The binder, a nanobody, covered a surface of a bacterial cysteine-rich CPCC domain-containing protein made mostly of loops around a short helical stretch. The helix presented proline, leucine, phenylalanine and asparagine side chains, while the loops added further leucines and several acidic residues.

Target sequence: MKKIALNEYCPCCGYNSFDPEKRLELEICQICYWEDDPLQFNDPKLEYSCNLVSLEQAQKNFDEIGVSFHDMKMYCRKITKEDKRNPAW

Starting binder sequence: DVQLVESGGGLVQPGGSLRLSCAASGFTRSIHNMGWFRQAPGKEREFIGGIIWRTGTPYYAVSVKGRFTISRDNSKNTLYLQMNSLRPEDTAVYYCAALVVLNEEVAELEMYWGQGTLVTVSS

Backbone model:
């Protein structure tokens, strides 16, 4: 699991989905549907907070099926060339 | 450092109500959010809900949604948990927690915990 600075990059998928000034305030990433939960960011193994799965599991889910949690796939928008991923991802 | 002291636990009958308090002291100005967890005997610690300190926005675990209300008194650095319609399965030690931002540039955060207050729901 990657721990990153509080910047524009979603901690689940690495794309620039967030406003850096509103991080950890429950904004939802539109690419992977991860909700920016401060407790799950601080404890990547914590389950059953705003997101049912932990951050660690959400990252694995995104790598495998393109979404933080399988039930949310229909709500995600597609990645485009305008989206930028954290260079350190 | 931040110190958290819970109070308000006790014995209550099913269907009853109880209000827990958590007083924060020390270096409280960097609190990002505060919340409540509980742990029943032999069970893992369970998140209940919290509040984003900057906005005052509460949020809740699905298991308690509609029955529990989280609020704060910012002037007293105190977090509250109002528990209604209590059930025997709500019996647990309830812990207050605070997430503090130590350094935003490197995402340095620290979680502080209270000592807990026991809530027993029984006839």

All structures and effects described here came from computation, not from experiment. Residues are numbered sequentially along each chain, without an antibody scheme. Each mutant was compared with the parent sequence, meaning the best design up to that point.

## Mutant 1: N33V

Asn33, in the binder's CDR1, rested against target Pro38. With N33V, binding was predicted to be better, and the mutation was carried forward. Val33 kept that contact, and binder Leu99 gained one with target Leu39. A small nonpolar side chain probably suited this hydrophobic patch better than an amide.

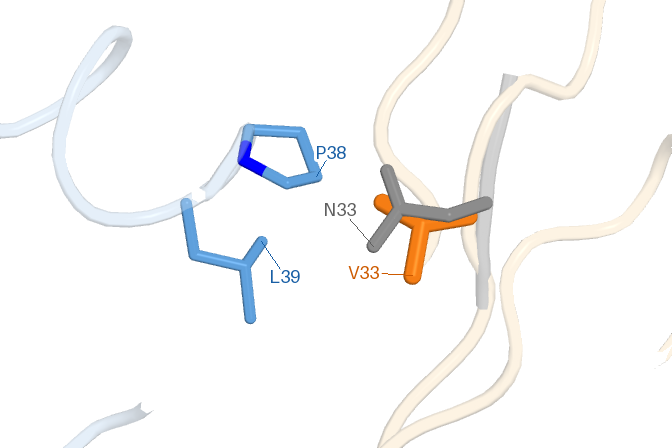
N33V beside target Pro38 and Leu39, with the old side chain in gray, the new one in orange and target residues in blue. Here and below, any dashes link polar atoms that lie close in one sampled model; a bond that most other predictions lack is treated as absent in the text.

## Mutant 2: I52L+R54L

In CDR2, Ile52 lay against target Glu25, Leu26 and Pro38, and Arg54 formed a salt bridge with Glu25. I52L+R54L gave a poorer predicted binder than the parent sequence. Leu52 no longer reached Pro38, Leu54 made no lasting contact, and contacts elsewhere with target Leu39 and Ile4 were lost. Either the altered branching or the missing charge could have been responsible.

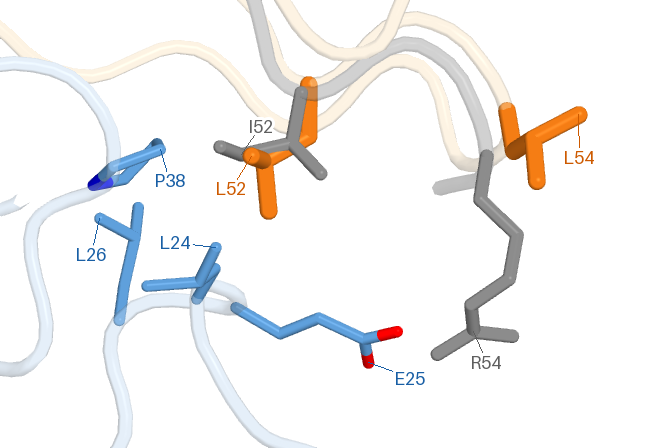
I52L+R54L with target Leu24, Glu25, Leu26 and Pro38.

## Mutant 3: H32N

His32 in CDR1 touched target Leu24 and Pro38 and hydrogen-bonded to the Leu24 backbone. With H32N, the target was expected to be held more tightly, and this became the parent sequence. Asn32 only grazed those residues, and binder Ala107 lost a backbone hydrogen bond to target Ile4, but binder Tyr59 gained packing and a hydrogen bond with target Asp37. Removing the ring may have let the binder settle more favorably.

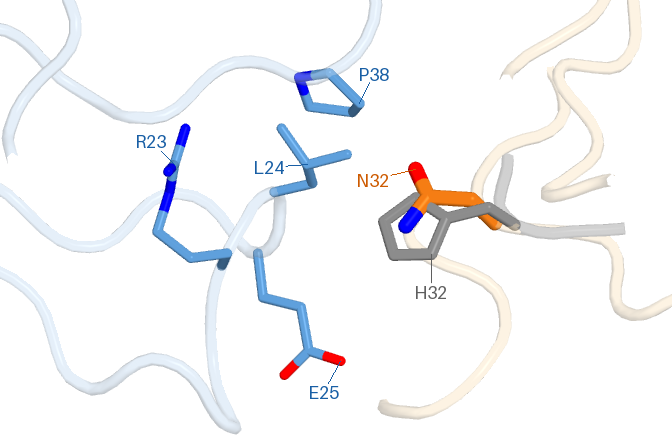
H32N with target Arg23, Leu24, Glu25 and Pro38.

## Mutant 4: R54E+E105M

Binder Arg54 was paired with target Glu25, while Glu105 in CDR3 only brushed target Ala5. In the model, R54E+E105M left the binder far worse at binding. Met105 stayed marginal, and Glu54 hardly met Glu25. Replacing a salt bridge with two like charges was the likeliest cause, although neither mutation was tested alone.

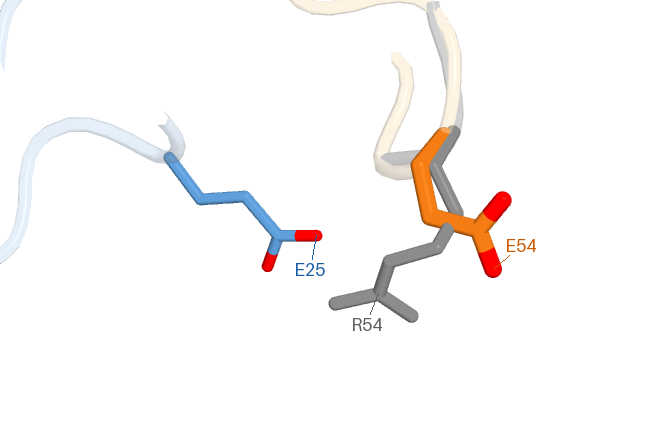
R54E opposite target Glu25.

## Mutant 5: I52K+E110Y

Binder Ile52 contacted target Glu25, Leu26 and Pro38, whereas Glu110 in CDR3 had no stable partner. The predicted effect of I52K+E110Y was a large reduction in binding. Tyr110 remained unengaged. Lys52 formed a salt bridge with Glu25 and a hydrogen bond to the target's Leu24 backbone, but left Leu26 and Pro38. The binder shifted, and its Tyr59 lost target Asp37. The new polar bonds apparently could not replace the nonpolar packing.

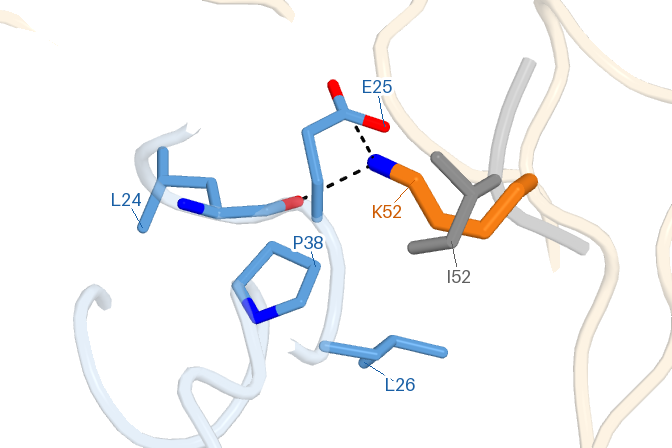
I52K with target Leu24, Glu25, Leu26 and Pro38.

## Mutant 6: E105T

Binder Glu105 made only glancing contact with target Ala5. With E105T, binding was predicted to be comparable, so the parent sequence stayed. Thr105 touched Ala5 just as lightly, suggesting that this side chain contributed little.

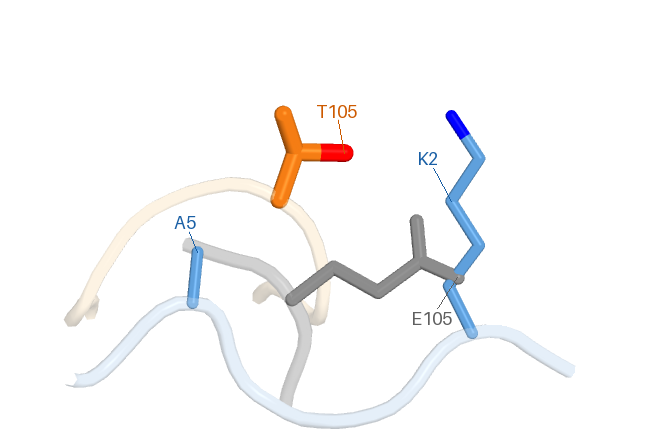
E105T near target Lys2 and Ala5.

## Mutant 7: Y59N

Tyr59 in CDR2 lay against target Leu26, Asp37 and Cys50 and hydrogen-bonded to Asp37. Y59N yielded a binder modelled as poorer than the parent sequence. Asn59 kept only Cys50, although binder Thr57 picked up Leu26. Asparagine was probably too short to span the surface that the ring and its hydroxyl had covered.

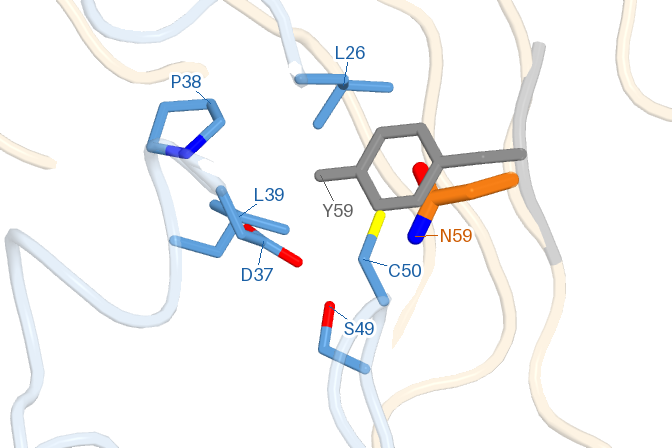
Y59N among target residues including Leu26, Asp37 and Cys50.

## Mutant 8: N32F

Binder Asn32 sat at the fringe of target Leu24 and Pro38. With N32F, the target was expected to be held far more weakly. Phe32 packed against both, and contacts appeared near the target's N-terminus, including an unfavorable approach of binder Arg54 to target Lys3. Binder Ile52, Tyr59 and Leu109 lost their packing with target Glu25, Asp37 and Phe41, respectively. The ring seemed to gain its place at the expense of the wider interface.

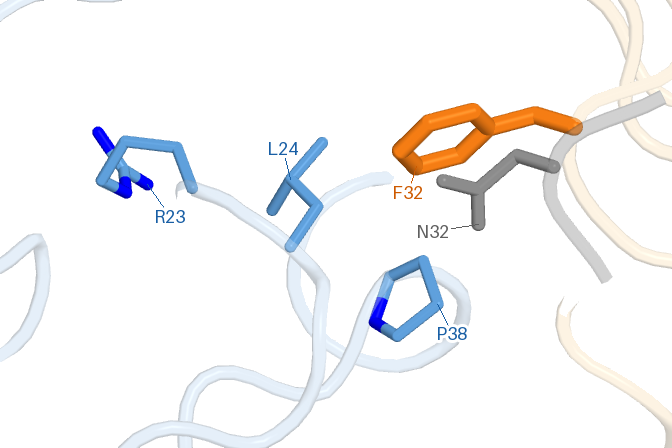
N32F with target Arg23, Leu24 and Pro38.

## Mutant 9: L99Y

Leu99 in CDR3 sat on Pro38, Leu39 and Asn42 of the target helix. In the model, L99Y made the binder much worse at binding. The complex could not be placed reliably, so the new contacts were unknown. Tyrosine may simply have been too large for the space.

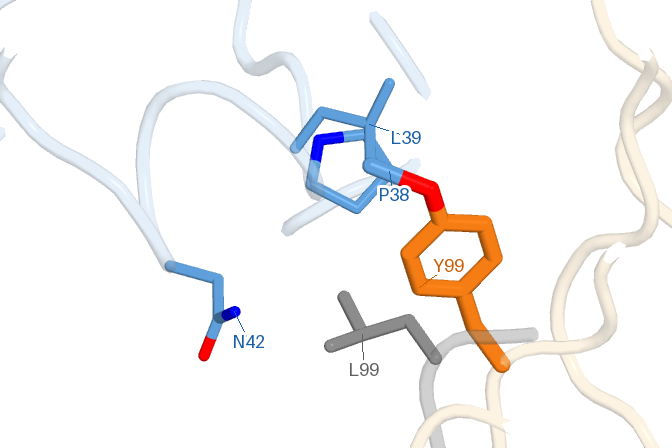
L99Y with target Pro38, Leu39 and Asn42.

## Mutant 10: E108T

Glu108 in CDR3 had no lasting contact with the target. The computed effect of E108T on binding was neutral, and it was not kept. Thr108 found no partner either, consistent with a position outside the main interface.

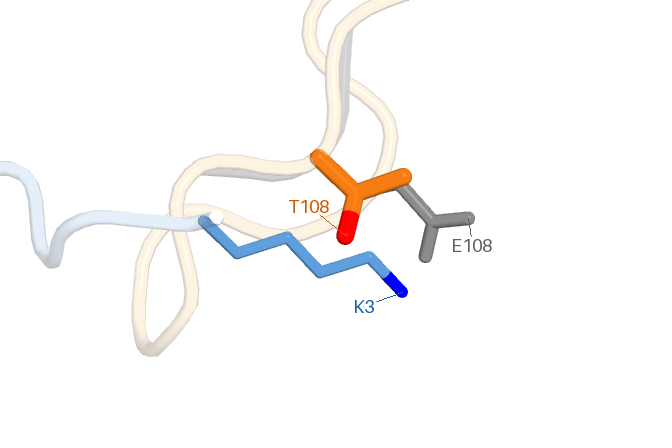
E108T near target Lys3.

## Mutant 11: M111Y

Met111 in CDR3 leaned on target Leu39. With M111Y, binding was predicted to be far poorer. Tyr111 only skimmed target Leu39 and Asn42. Binder Val33 lost Leu39 and binder Tyr59 lost target Asp37, though binder Asn32 gained a hydrogen bond to the target's Leu24 backbone. A rigid ring probably could not fit against Leu39 as flexible methionine did.

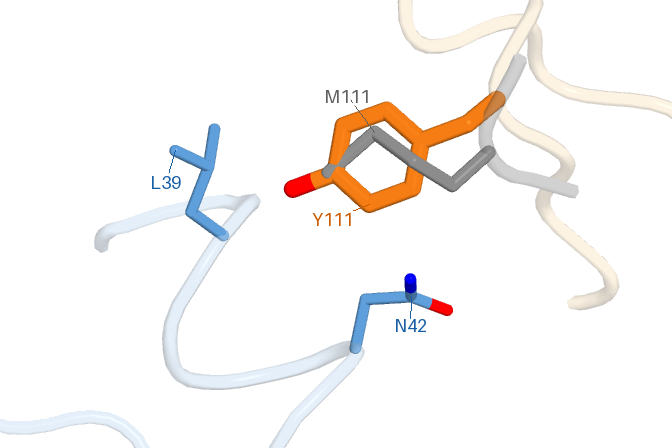
M111Y with target Leu39 and Asn42.

## Mutant 12: N32F+E108W

Binder Asn32 lightly touched target Leu24 and Pro38, and binder Glu108 was unengaged. With N32F+E108W, the expected hold on the target was much weaker. Phe32 packed against Leu24 and Pro38, Trp108 reached target Met1 and Lys3, and binder Val62 met target Leu52. However, packing with target Glu25, Leu39 and Phe41 was lost elsewhere. N32F alone had fared similarly, so the tryptophan's peripheral contacts apparently offered no rescue.

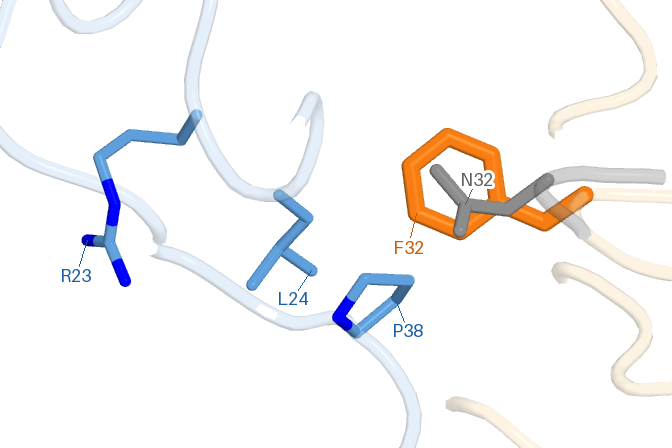
N32F in the double mutant, with target Arg23, Leu24 and Pro38.

## Mutant 13: V106K+L109K

In CDR3, Val106 brushed target Lys3, Ile4 and Ala5, while Leu109 nestled against target Leu24, Phe41 and Asn42. In the model, V106K+L109K left the binder far worse at binding. No dependable arrangement of the complex emerged. A charge in the largely nonpolar site of Leu109 was a plausible cause, but the two mutations were not separated.

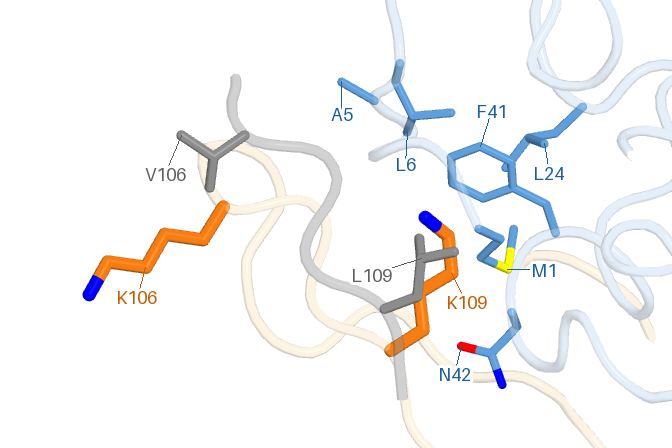
V106K+L109K with target residues including Ala5, Leu24, Phe41 and Asn42.

## Mutant 14: M111T

Binder Met111 packed against target Leu39. The predicted effect of M111T was a large drop in binding. Thr111 hydrogen-bonded to target Asn42 but gave up Leu39. Together with M111Y, this suggested that close nonpolar contact with Leu39 was what the position supplied.

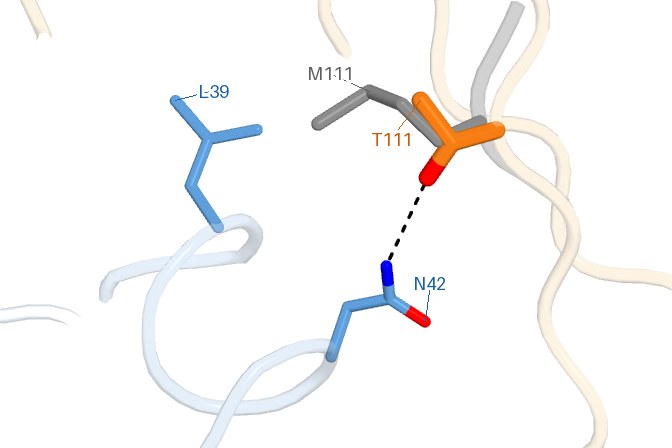
M111T with target Leu39 and Asn42.

## Mutant 15: V106H

Binder Val106 lay loosely beside target Lys3, Ile4 and Ala5. With V106H, predicted binding was about the same, and the parent sequence was retained. His106 made no persistent contact, while binder Phe37 gained one with target Leu46. Valine's light contacts had probably been worth little.

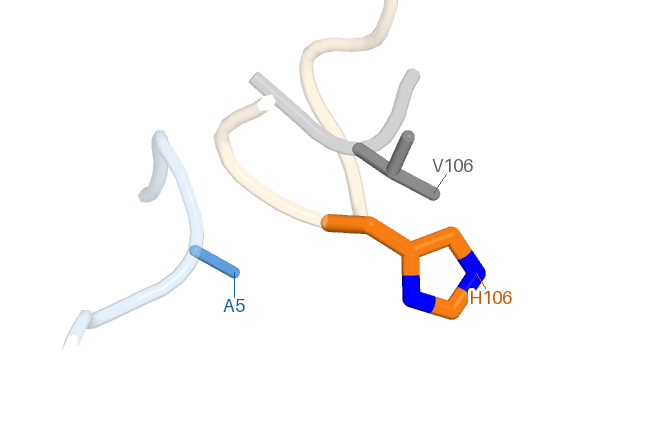
V106H near target Ala5.

## Mutant 16: V33I

In the parent sequence, Val33 touched both Pro38 and Leu39 of the target. V33I produced a poorer predicted binder. Ile33 had the same partners, so the contacts did not explain the result, though the extra carbon may have crowded the site.

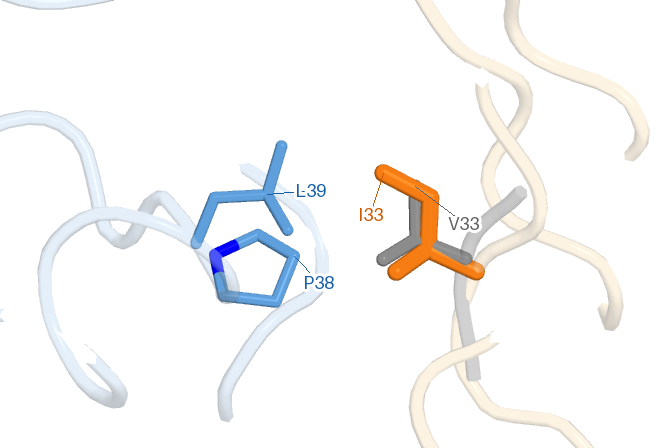
V33I with target Pro38 and Leu39.

## Mutant 17: W53V+E104R

Neither Trp53 in CDR2 nor Glu104 in CDR3 was in steady contact with the target. With W53V+E104R, the target was expected to be held more tightly, and both mutations entered the parent sequence. Val53 remained unengaged. Arg104 packed against target Leu6, formed a backbone-to-backbone hydrogen bond with it, and hydrogen-bonded to the backbone of target Pro20. These contacts pointed to Arg104, but a contribution from W53V could not be excluded.

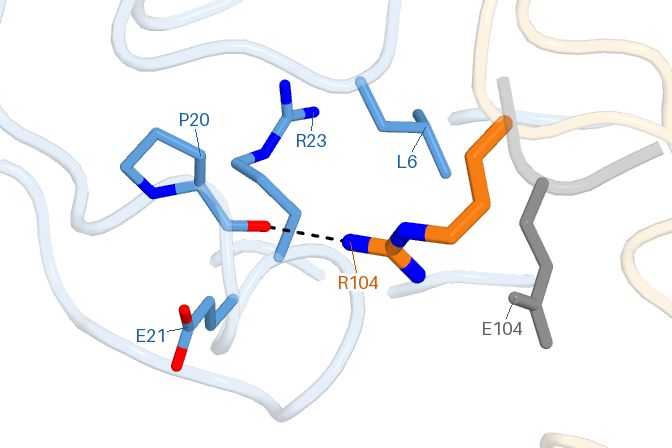
E104R with target Leu6, Pro20, Glu21 and Arg23.

## Mutant 18: R54Y+R104H

Binder Arg54 held the salt bridge to target Glu25, and binder Arg104 linked target Leu6 and Pro20. In the model, R54Y+R104H left the binder worse at binding. Tyr54 scarcely reached Glu25, His104 kept Leu6 but lost Pro20, and binder Leu109 lost target Leu24. Arginine's reach and charge may have mattered at either position.

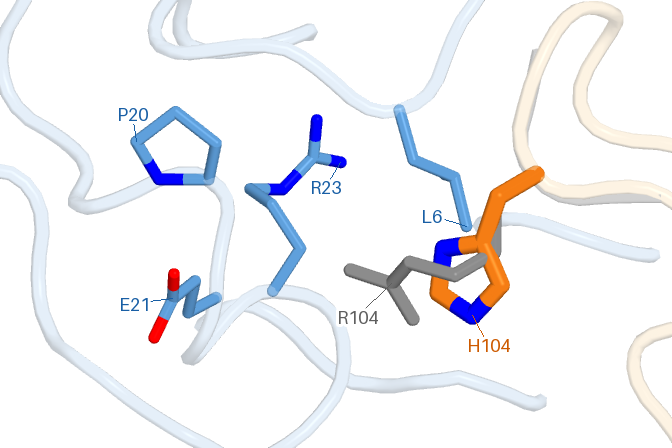
R104H with target Leu6, Pro20, Glu21 and Arg23.

## Mutant 19: Y59N+A107Q

Binder Tyr59 spanned target Leu26, Asp37 and Cys50, and Ala107 in CDR3 was tucked against target Leu6 and Phe41. The computed effect of Y59N+A107Q was a large reduction in binding. Asn59 again kept only Cys50. Gln107 retained Phe41 but traded Leu6 for target Lys3 and Ile4, hydrogen-bonding to the Ile4 backbone, and binder Leu109 lost target Leu24. Y59N alone had cost less, albeit in an earlier parent sequence, so the larger side chain at 107 probably added to the loss.

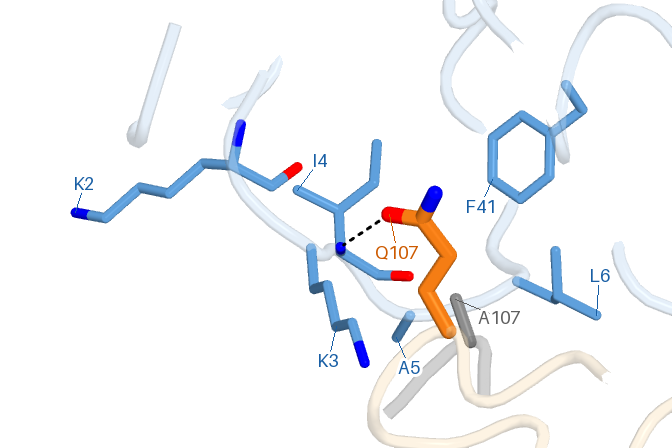
A107Q with target residues including Lys3, Ile4, Leu6 and Phe41.

## The resulting design and the target's preferences

The best design overall was mutant 17, which carried H32N+N33V+W53V+E104R. It was predicted to bind far better than the starting sequence, and its interface was modelled with confidence.

Final binder sequence: DVQLVESGGGLVQPGGSLRLSCAASGFTRSINVMGWFRQAPGKEREFIGGIIVRTGTPYYAVSVKGRFTISRDNSKNTLYLQMNSLRPEDTAVYYCAALVVLNREVAELEMYWGQGTLVTVSS

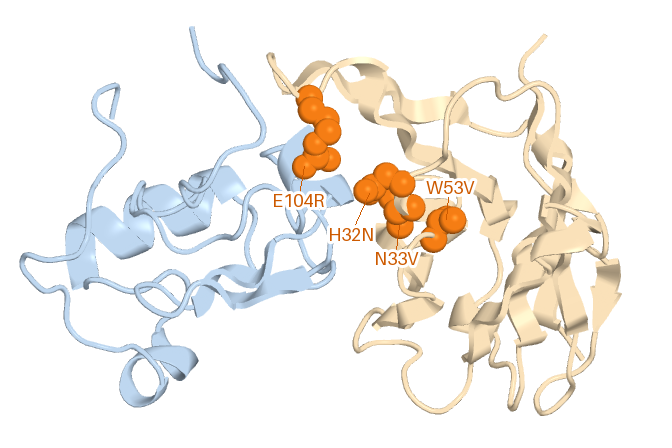
The whole final complex, with the target in pale blue, the binder in pale orange and side chains that differ from the start as orange spheres.

The predictions favored a closely fitted nonpolar surface over the target's Pro38, Leu39 and Phe41. On the binder, this meant a compact valine at 33, leucines at 99 and 109, a flexible methionine at 111 and probably a small residue at 107, with framework Phe37 and Phe47 also covering Leu39. Around that core, they favored Ile52 against target Leu26 and Pro38, Tyr59 bonded to target Asp37, Arg54 opposite target Glu25, and Arg104 reaching target Leu6 and Pro20. The evidence for positions 52, 54, 104, 107 and 109 came only from double mutants.

Binder position 32 did best with a small asparagine, while 105, 106 and 108 each tolerated the single mutation tried there. The predictions disfavored rings at 32, 99 and 111, extra bulk at 33, short polar residues at 59 and 111, and mutants that put lysine at 52 or 109 or removed the positive charge at 54. New hydrogen bonds or peripheral contacts generally did not improve predicted binding when they came at the cost of the central packing.